Tuning a Minibinder Against a Response Regulator

The target is a response regulator, or possibly one domain of it, from the DPANN group of archaea. Its site combines an exposed strand with neighbouring loops and helices, offering aromatic and aliphatic side chains bordered by acidic ones.

Target sequence: MDEKGKILVAIVGSHVDTVTEISNYLETHGFKTVWAYLGNEAVPLCQSTHPDLIIMDVVMSGMGGFEVAKILPNQKFLFMTAMDELENKASTFRNSIGLIKKPIDFEELESKIKKHFKIPMKSIA

Starting binder, 87 residues: MSRAERRAAYVRRVFPEMLAAYDQLTPADRAELEEPIERFADAFARFRRSVGASLEERRRLRDEAARLYREYLARQREVLRRRGLPA

A model of the two together, with the target as the first chain:
């Protein structure tokens, strides 16, 4: 089977288990993933791999997620954070598709991703 | 700076939320968490050094670091609970 058409998602987060859980969930659901844990590492990763979507933790050591999104204006971001007050700021980014609150609800995550890529929500094969 | 303090400083720089509760503990209670922190820090460093390895090897190293992270959190909860602190 040709996997060339799989959607590539970069997952950038400050919690190792969160990145692993999101990656495993998405790969089980037909996506490919790449991973980073620092904003300054995320920039070259995303420049070299050209992910179709970047799931990005807003609050990280050093370069935060909003700073990464400014550096990569032509790449699409879904932000994640535990902080309610950042939702309005996330919406000011033209390359943002939204924000999801931590702890991650994986049904909500999958729904936002499928809506963005216009993937049918039905479960029938 | 001691080895344990260097490991904690490294973890705090990269994963600050991991040490939020740890920073509220006494030195004696912190000492119980030094081995779990060191195990995690070493595993994560192995993952970061694996740039260029196969995706399968990098995933294995990532997953080992994640396992040790969860073991640290479980150990931290036990220490906090023993002291009557919010876990």
């Amino acid at each position: 089977m040709d996997e060339k058409g799989k959607i590539l998602v970069a997952i950038v987060g400050s919690h190792v288990d969160t990145v692993t859980e999101i990656s495993n969930y998405l790969e089980t659901h037909g996506f490919k993933t790449v991973w980073a844990y620092l904003g300054n590492e995320a920039v070259p990763l995303c420049q070299s791999t050209h992910p179709d979507l970047i799931i990005m933790d807003v609050v990280m050591s050093g370069m935060g997620g909003f700073e990464v999104a400014k550096i990569l204006p032509n790449q699409k971001f879904l932000f994640m954070t535990a902080m309610d007050e950042l939702e309005n700021k996330a919406s000011t980014f033209r390359n943002s598709i939204g924000l999801i609150k931590k702890p991650i609800d994986f049904e909500e995550l999958e729904s936002k991703i499928k809506k963005h890529f216009k993937i049918p929500m039905k479960s029938i094969a | 700076m001691s080895r344990a303090e260097r490991r904690a400083a490294y973890v705090r720089r990269v994963f600050p939320e991991m040490l939020a509760a740890y920073d509220q503990l006494t030195p004696a209670d912190r000492a119980e968490l030094e081995e779990p922190i060191e195990r995690f820090a070493d595993a994560f460093a192995r993952f970061r050094r694996s740039v260029g390895a196969s995706l399968e090897e990098r995933r294995r190293l990532r997953d080992e670091a994640a396992r040790l992270y969860r073991e640290y959190l479980a150990r931290q909860r036990e220490v906090l609970r023993r002291r009557g602190l919010p876990a």

At the start, the binder's third and fourth helices cover target W35 and Y37 and form salt bridges to target E41 and E27. Its first two helices reach target L38 and H15. All structures and binding outcomes here come from computation, not experiment. Each round mutates the baseline, the best design so far, and is judged against it.

Round 1. Binder R58, in helix 4, grazes target W35. Say we engineer in R58->H. Gain, loss, or no real change in binding?

Prediction: Loss. The variant cannot be placed reliably on the target, so there are no new contacts to explain why.

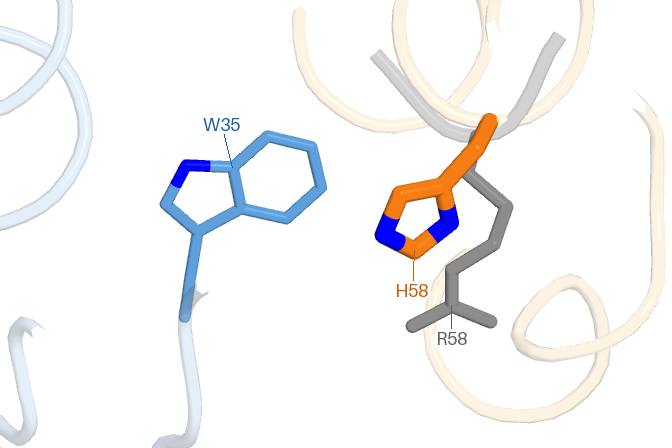
R58->H overlaid on the earlier pose near target W35, with the old side chain gray, the new one orange and the target blue. These views use one predicted model apiece and draw its polar contacts as dashes; some don't hold up in repeat predictions, and the text doesn't count them.

Round 2. Binder P16, in helix 2, only brushes target S61. What would you expect P16->L to do to binding strength, if anything?

Prediction: Probably weaken it greatly. No dependable bound arrangement emerges. Proline restricts the backbone and often starts a helix, so it may hold its neighbours in position.

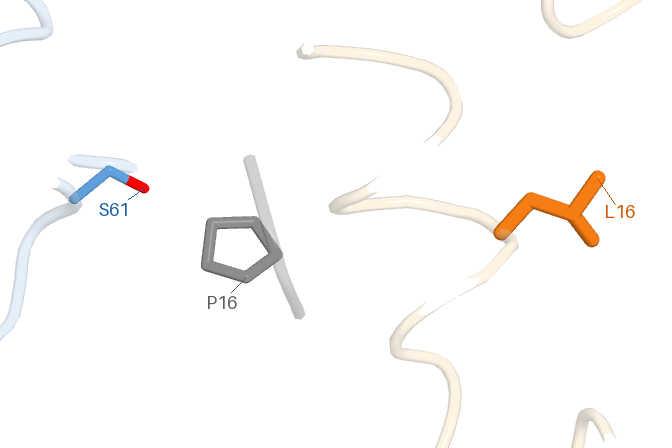
P16->L overlaid on the earlier pose, beside target S61.

Round 3. Binder F47, in helix 3, rests against target W35 and Y37. Binder R62, in helix 4, lies on W35 and hydrogen-bonds to target S23 and N24. Is the variant with F47->L and R62->Y predicted to bind more strongly?

Prediction: No, it appears to bind more weakly. Its placement is uncertain. Losing either the aromatic ring or arginine's polar contacts could matter, and this round cannot separate them.

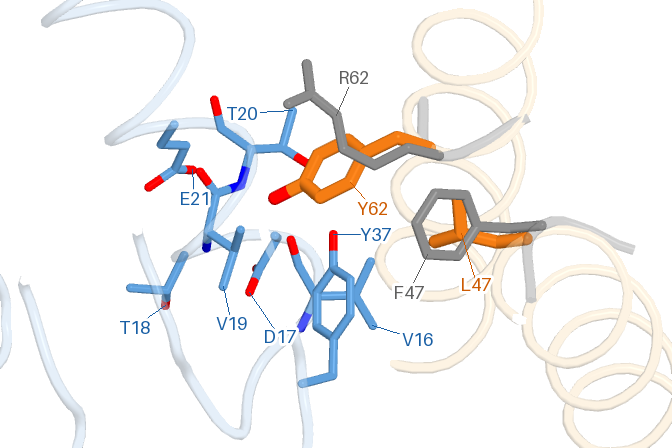
F47->L and R62->Y overlaid on the earlier pose, with target V16 through E21 and Y37.

Round 4. Binder R59, in helix 4, forms a salt bridge with target E27 and leans on target W35. Would R59->L strengthen the binder's grip?

Prediction: No, it weakens the modelled grip. No clear binding mode is found. Leucine is hydrophobic but cannot pair with glutamate, which plausibly explains the loss.

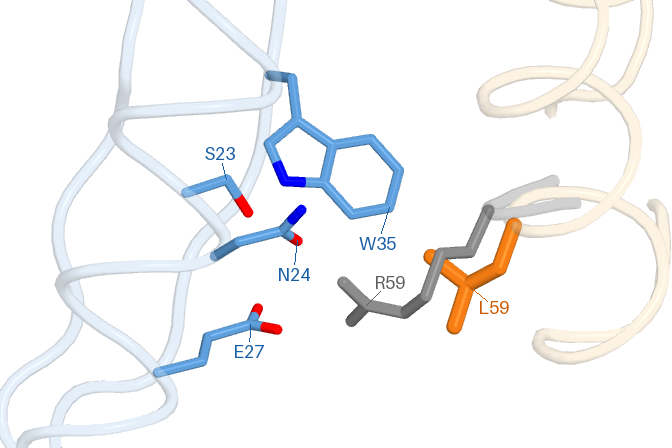
R59->L overlaid on the earlier pose, with target S23, N24, E27 and W35.

Round 5. Binder F47 sits against target W35 and Y37. Is F47->W something I'd regret ordering, binding-wise?

Prediction: Probably; computed binding gets far worse. The complex is poorly defined. The larger indole may not fit a space that suits phenylalanine, even though both are aromatic.

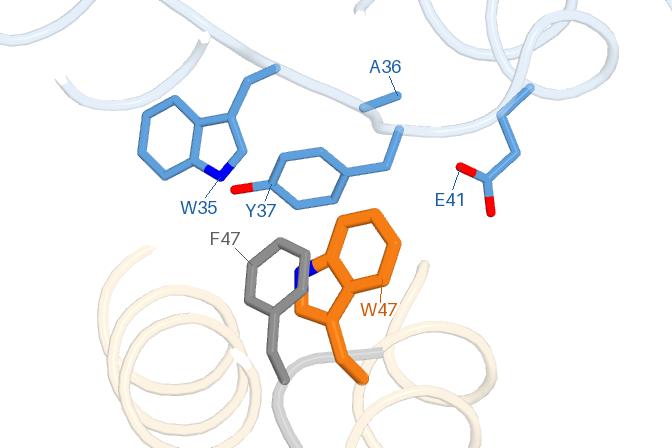
F47->W with target W35, A36, Y37 and E41.

Round 6. Binder R62 spans target S23, N24 and W35. Suppose someone swaps in R62->E. Would that be an upgrade for binding?

Prediction: No, an expected downgrade. The variant has no trustworthy placement. Glutamate cannot donate hydrogen bonds as arginine does, and its negative charge probably sits poorly against a tryptophan ring.

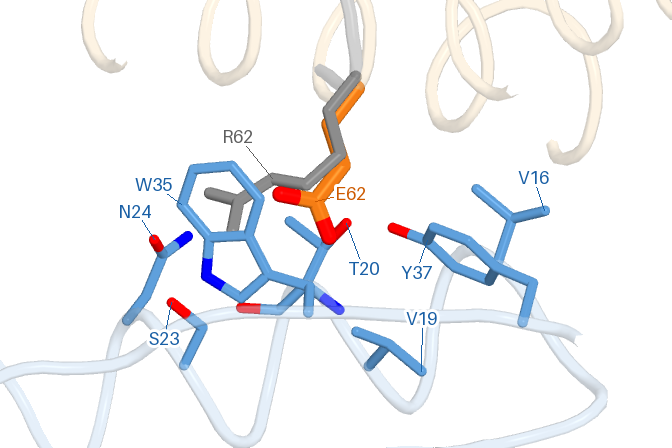
R62->E overlaid on the earlier pose, with target residues including S23, N24 and W35.

Round 7. Binder F44, in helix 3, presses against target Y37. Say we introduce F44->M. Gain, loss, or no real change?

Prediction: Gain. M44 still contacts Y37, so the partner is unchanged, but a flexible side chain may fit the ring more comfortably. F44->M joins the baseline.

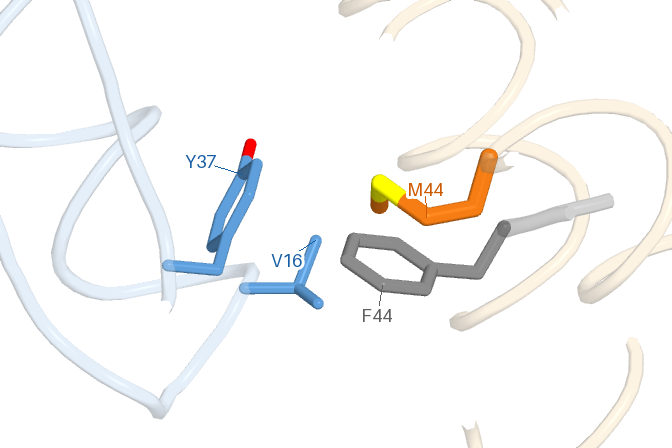
F44->M with target V16 and Y37.

Round 8. Binder R59 pairs with target E27 and lies along target W35. What would you expect R59->Y to do to binding?

Prediction: Probably weaken it sharply. No convincing complex results. Tyrosine, like leucine, lacks a positive charge, which supports the idea that the salt bridge matters.

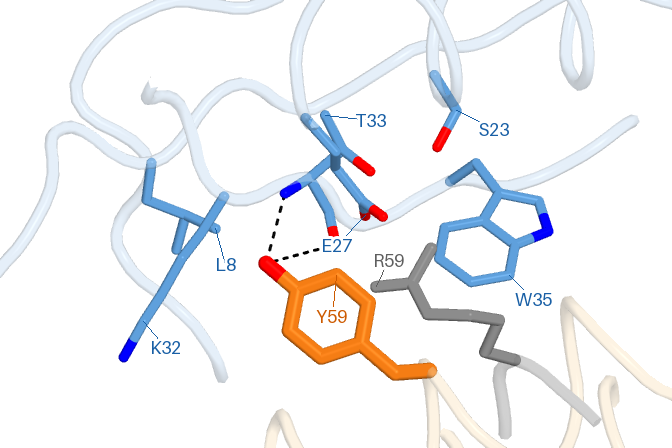
R59->Y with target residues including E27, K32, T33 and W35.

Round 9. In the current baseline, binder R62 hydrogen-bonds to target S23 and touches target W35. Is the R62->H variant predicted to bind more strongly?

Prediction: No, it appears to bind far more weakly. Its position on the target is unresolved. The shorter histidine may be unable to reach S23.

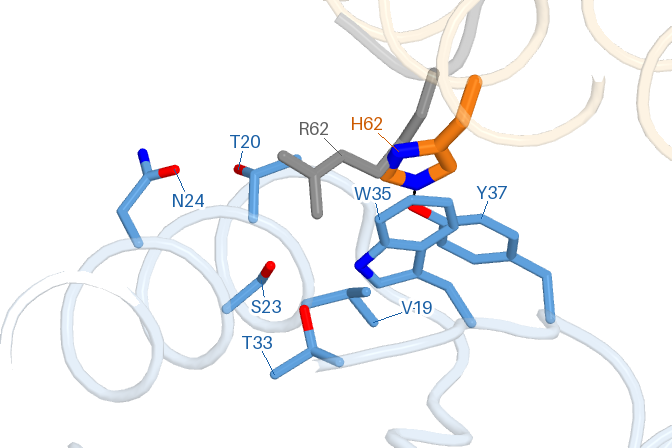
R62->H with target residues including S23, N24, W35 and Y37.

Round 10. Binder M18, in helix 2, makes no consistent contact with the target. Would M18->H strengthen the grip?

Prediction: No, the modelled grip is much weaker. There is no reliable pose to inspect. The effect is presumably indirect, perhaps because a polar ring disturbs the packing between the binder's own helices.

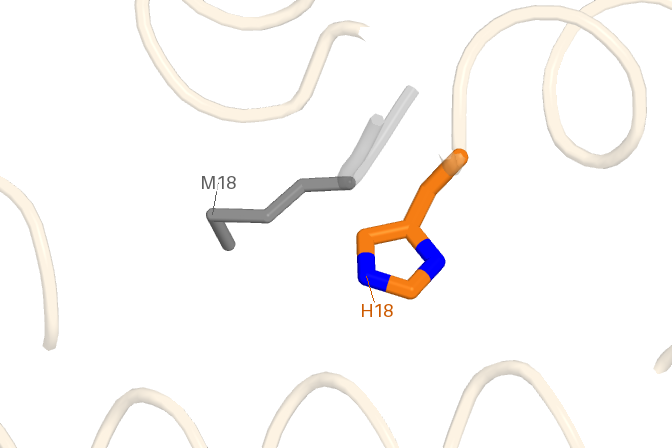
M18->H overlaid on the earlier pose, with no target residue near enough to draw.

Round 11. Binder V14, in helix 1, touches target Y37 and L38 in this baseline. Would I regret ordering V14->L?

Prediction: No, it improves computed binding. L14 contacts L38 and no longer Y37. The longer aliphatic chain may meet L38 more snugly, making fit more important than the number of partners. V14->L is carried forward alongside F44->M.

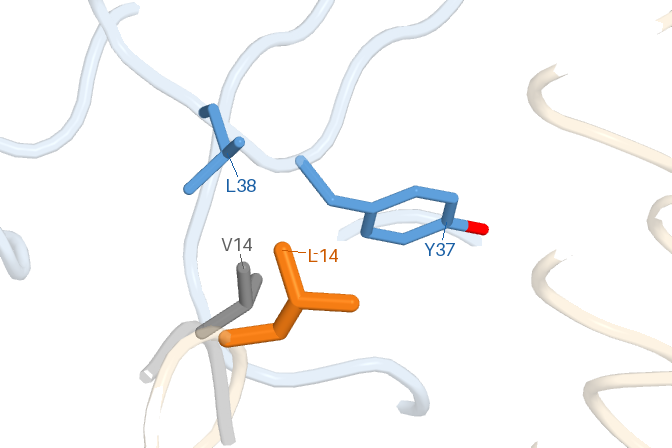
V14->L with target Y37 and L38.

Round 12. Binder L14 rests on target L38, while binder R48, in helix 3, forms a salt bridge with target E41. Suppose someone swaps in L14->Q and R48->H. Is that an upgrade?

Prediction: No, a large expected downgrade. The binder finds no settled position. The pair makes a hydrophobic contact polar and probably breaks a charge pair, but neither mutation can be blamed alone.

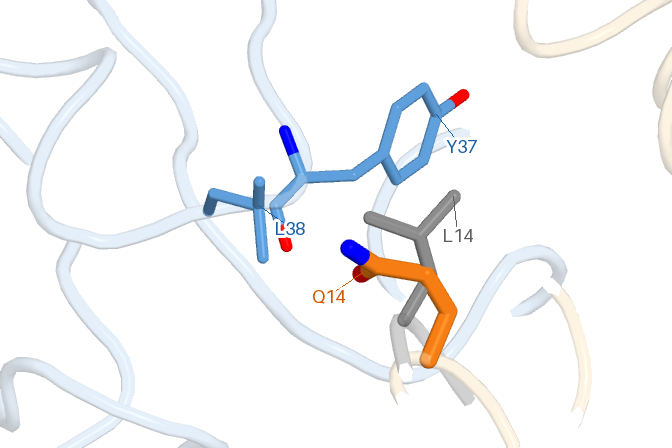
L14->Q overlaid on the earlier pose, with target Y37 and L38.

Round 13. Binder R62 still contacts target S23 and W35. Say we engineer R62->H into the baseline that now carries L14. Gain, loss, or no real change?

Prediction: Loss, and a large one. This time the contacts can be read: H62 lies against target W35 and Y37 and hydrogen-bonds to Y37 instead of S23. These look reasonable and do not by themselves explain the drop.

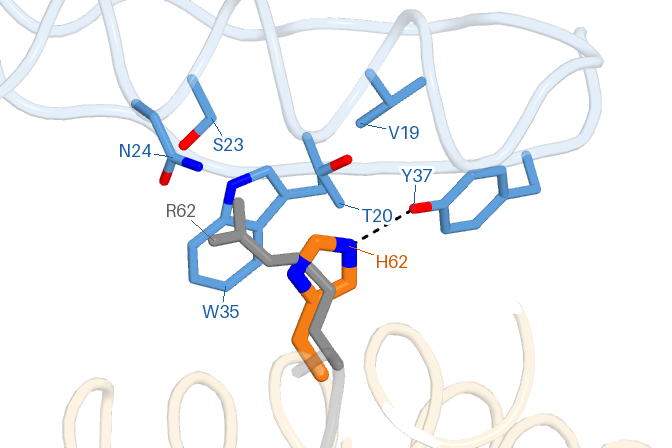
R62->H with target residues including T20, S23, W35 and Y37.

Round 14. Binder E17, in helix 2, now only skims target H15. What, if anything, would you expect E17->D to do to binding?

Prediction: Probably nothing. The aspartate hydrogen-bonds to H15 without an evident benefit, suggesting that either acidic side chain serves here. The baseline keeps E17.

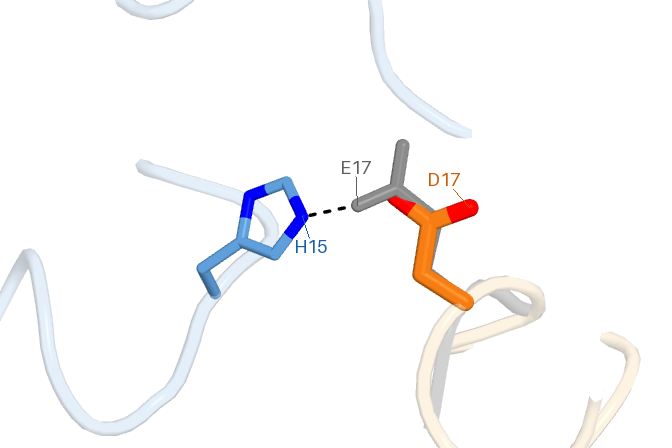
E17->D with target H15.

Round 15. Binder L55, in helix 4, nestles against target W35. Is the L55->S variant predicted to bind more strongly?

Prediction: No, it appears much weaker. Its bound arrangement is uncertain. Small, polar serine probably cannot cover the tryptophan as leucine does in this baseline.

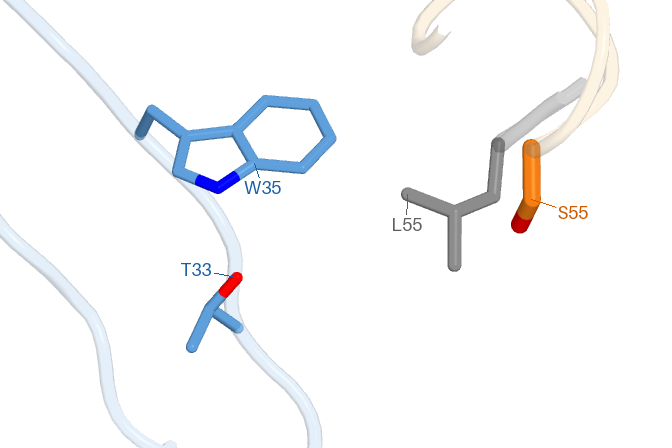
L55->S overlaid on the earlier pose, with target T33 and W35.

Round 16. Binder R58 still makes only glancing contact with target W35. With M44 and L14 in place, would R58->H strengthen the grip?

Prediction: No, it greatly weakens the modelled grip. As in round 1, no dependable pose is available to show the cause.

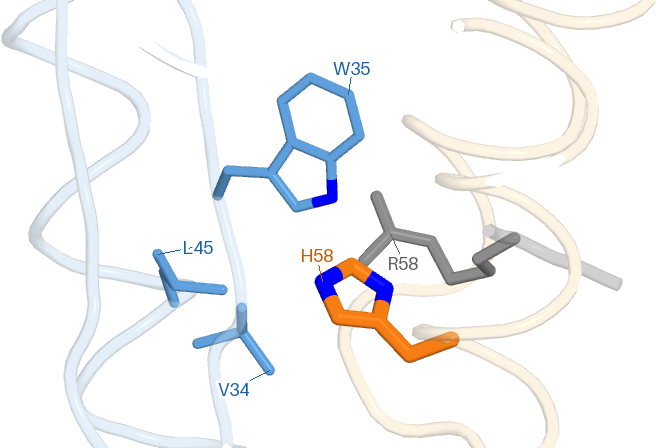
R58->H with target V34, W35 and L45.

Round 17. Binder R58 brushes target W35, and binder R62 contacts target W35 and S23. Would I regret ordering R58->H and R62->H together?

Prediction: No, the pair improves computed binding. H58 fits against target V34, W35 and L45, while H62 meets W35 and Y37 and hydrogen-bonds to Y37. Each mutation alone does far worse on this same baseline, so the benefit belongs to the combination.

Contacts also shift elsewhere. Binder V51 reaches target P44, binder Y69 hydrogen-bonds to target D17, and binder R59 approaches the similarly charged target K32. Binder R13, F40 and L55 lose their contacts with target S61, V16 and W35, respectively. Shortening both arginines may let the binder settle in a way that either long side chain obstructs. Both histidines enter the baseline.

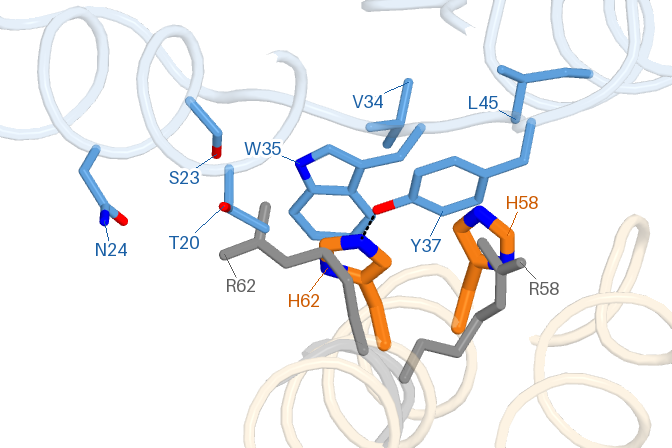
R58->H and R62->H with target residues including V34, W35, Y37 and L45.

Round 18. Binder L14 sits against target L38. Suppose someone swaps in L14->Y. Would that be an upgrade?

Prediction: No, a steep expected downgrade. Y14 still touches L38, and binder F40 regains target V16, but binder F15 loses target S14 and binder Y69 loses its hydrogen bond to target D17. The bulky ring may nudge the binder out of its favorable seating.

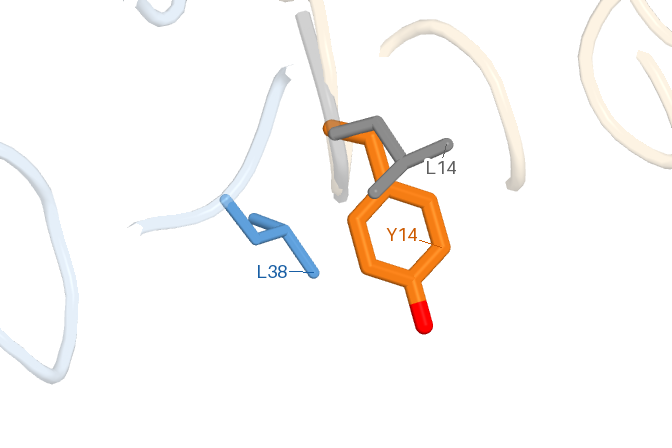
L14->Y with target L38.

Round 19. Binder V51, in the loop between helices 3 and 4, touches target P44. Say we engineer in V51->I. Gain, loss, or no real change?

Prediction: Gain. I51 reaches target E41 and L45 as well as P44, and binder H58 adds a hydrogen bond to the backbone of target W35. The extra carbon probably fills space along the target helix. V51->I is kept.

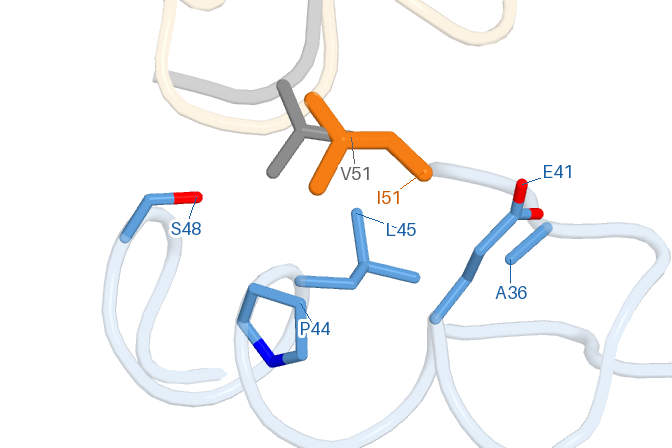
V51->I with target A36, E41, P44, L45 and S48.

The best design overall carries V14->L, F44->M, V51->I, R58->H and R62->H. It is predicted to bind far better than the start, and its interface is modelled with confidence.

Final binder: MSRAERRAAYVRRLFPEMLAAYDQLTPADRAELEEPIERFADAMARFRRSIGASLEEHRRLHDEAARLYREYLARQREVLRRRGLPA

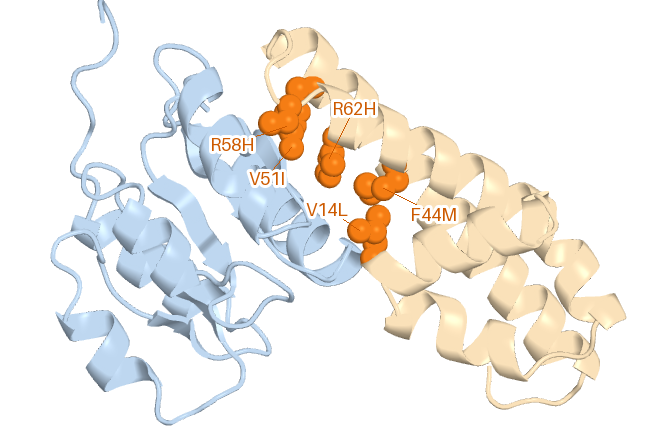
The final complex, with the target pale blue, the binder pale orange and the side chains changed from the start as orange spheres.

The predictions favor a binder that closely surrounds target W35 and Y37. That means phenylalanine at binder position 47, flexible methionine at 44, and histidines at 58 and 62, introduced together, which combine ring packing with hydrogen bonds. Around this centre they favor medium-sized aliphatic side chains: binder L14 against target L38, and binder I51 against target E41, P44 and L45.

At the edges, the favored design keeps binder R59 paired with target E27 and binder R48 with target E41, although R48 is never changed alone. Either acidic residue at binder position 17 suits target H15. Binder F15 and Y69 cover the region around target V16, but alternatives to them are untested.

The predictions argue against larger rings at binder positions 14 and 47, uncharged replacements at 59, glutamate at 62, and a lone histidine at 58 or 62. They also favor leaving binder P16, M18 and L55 in place, since a residue with little or no target contact in the final model may still help hold the interface in shape.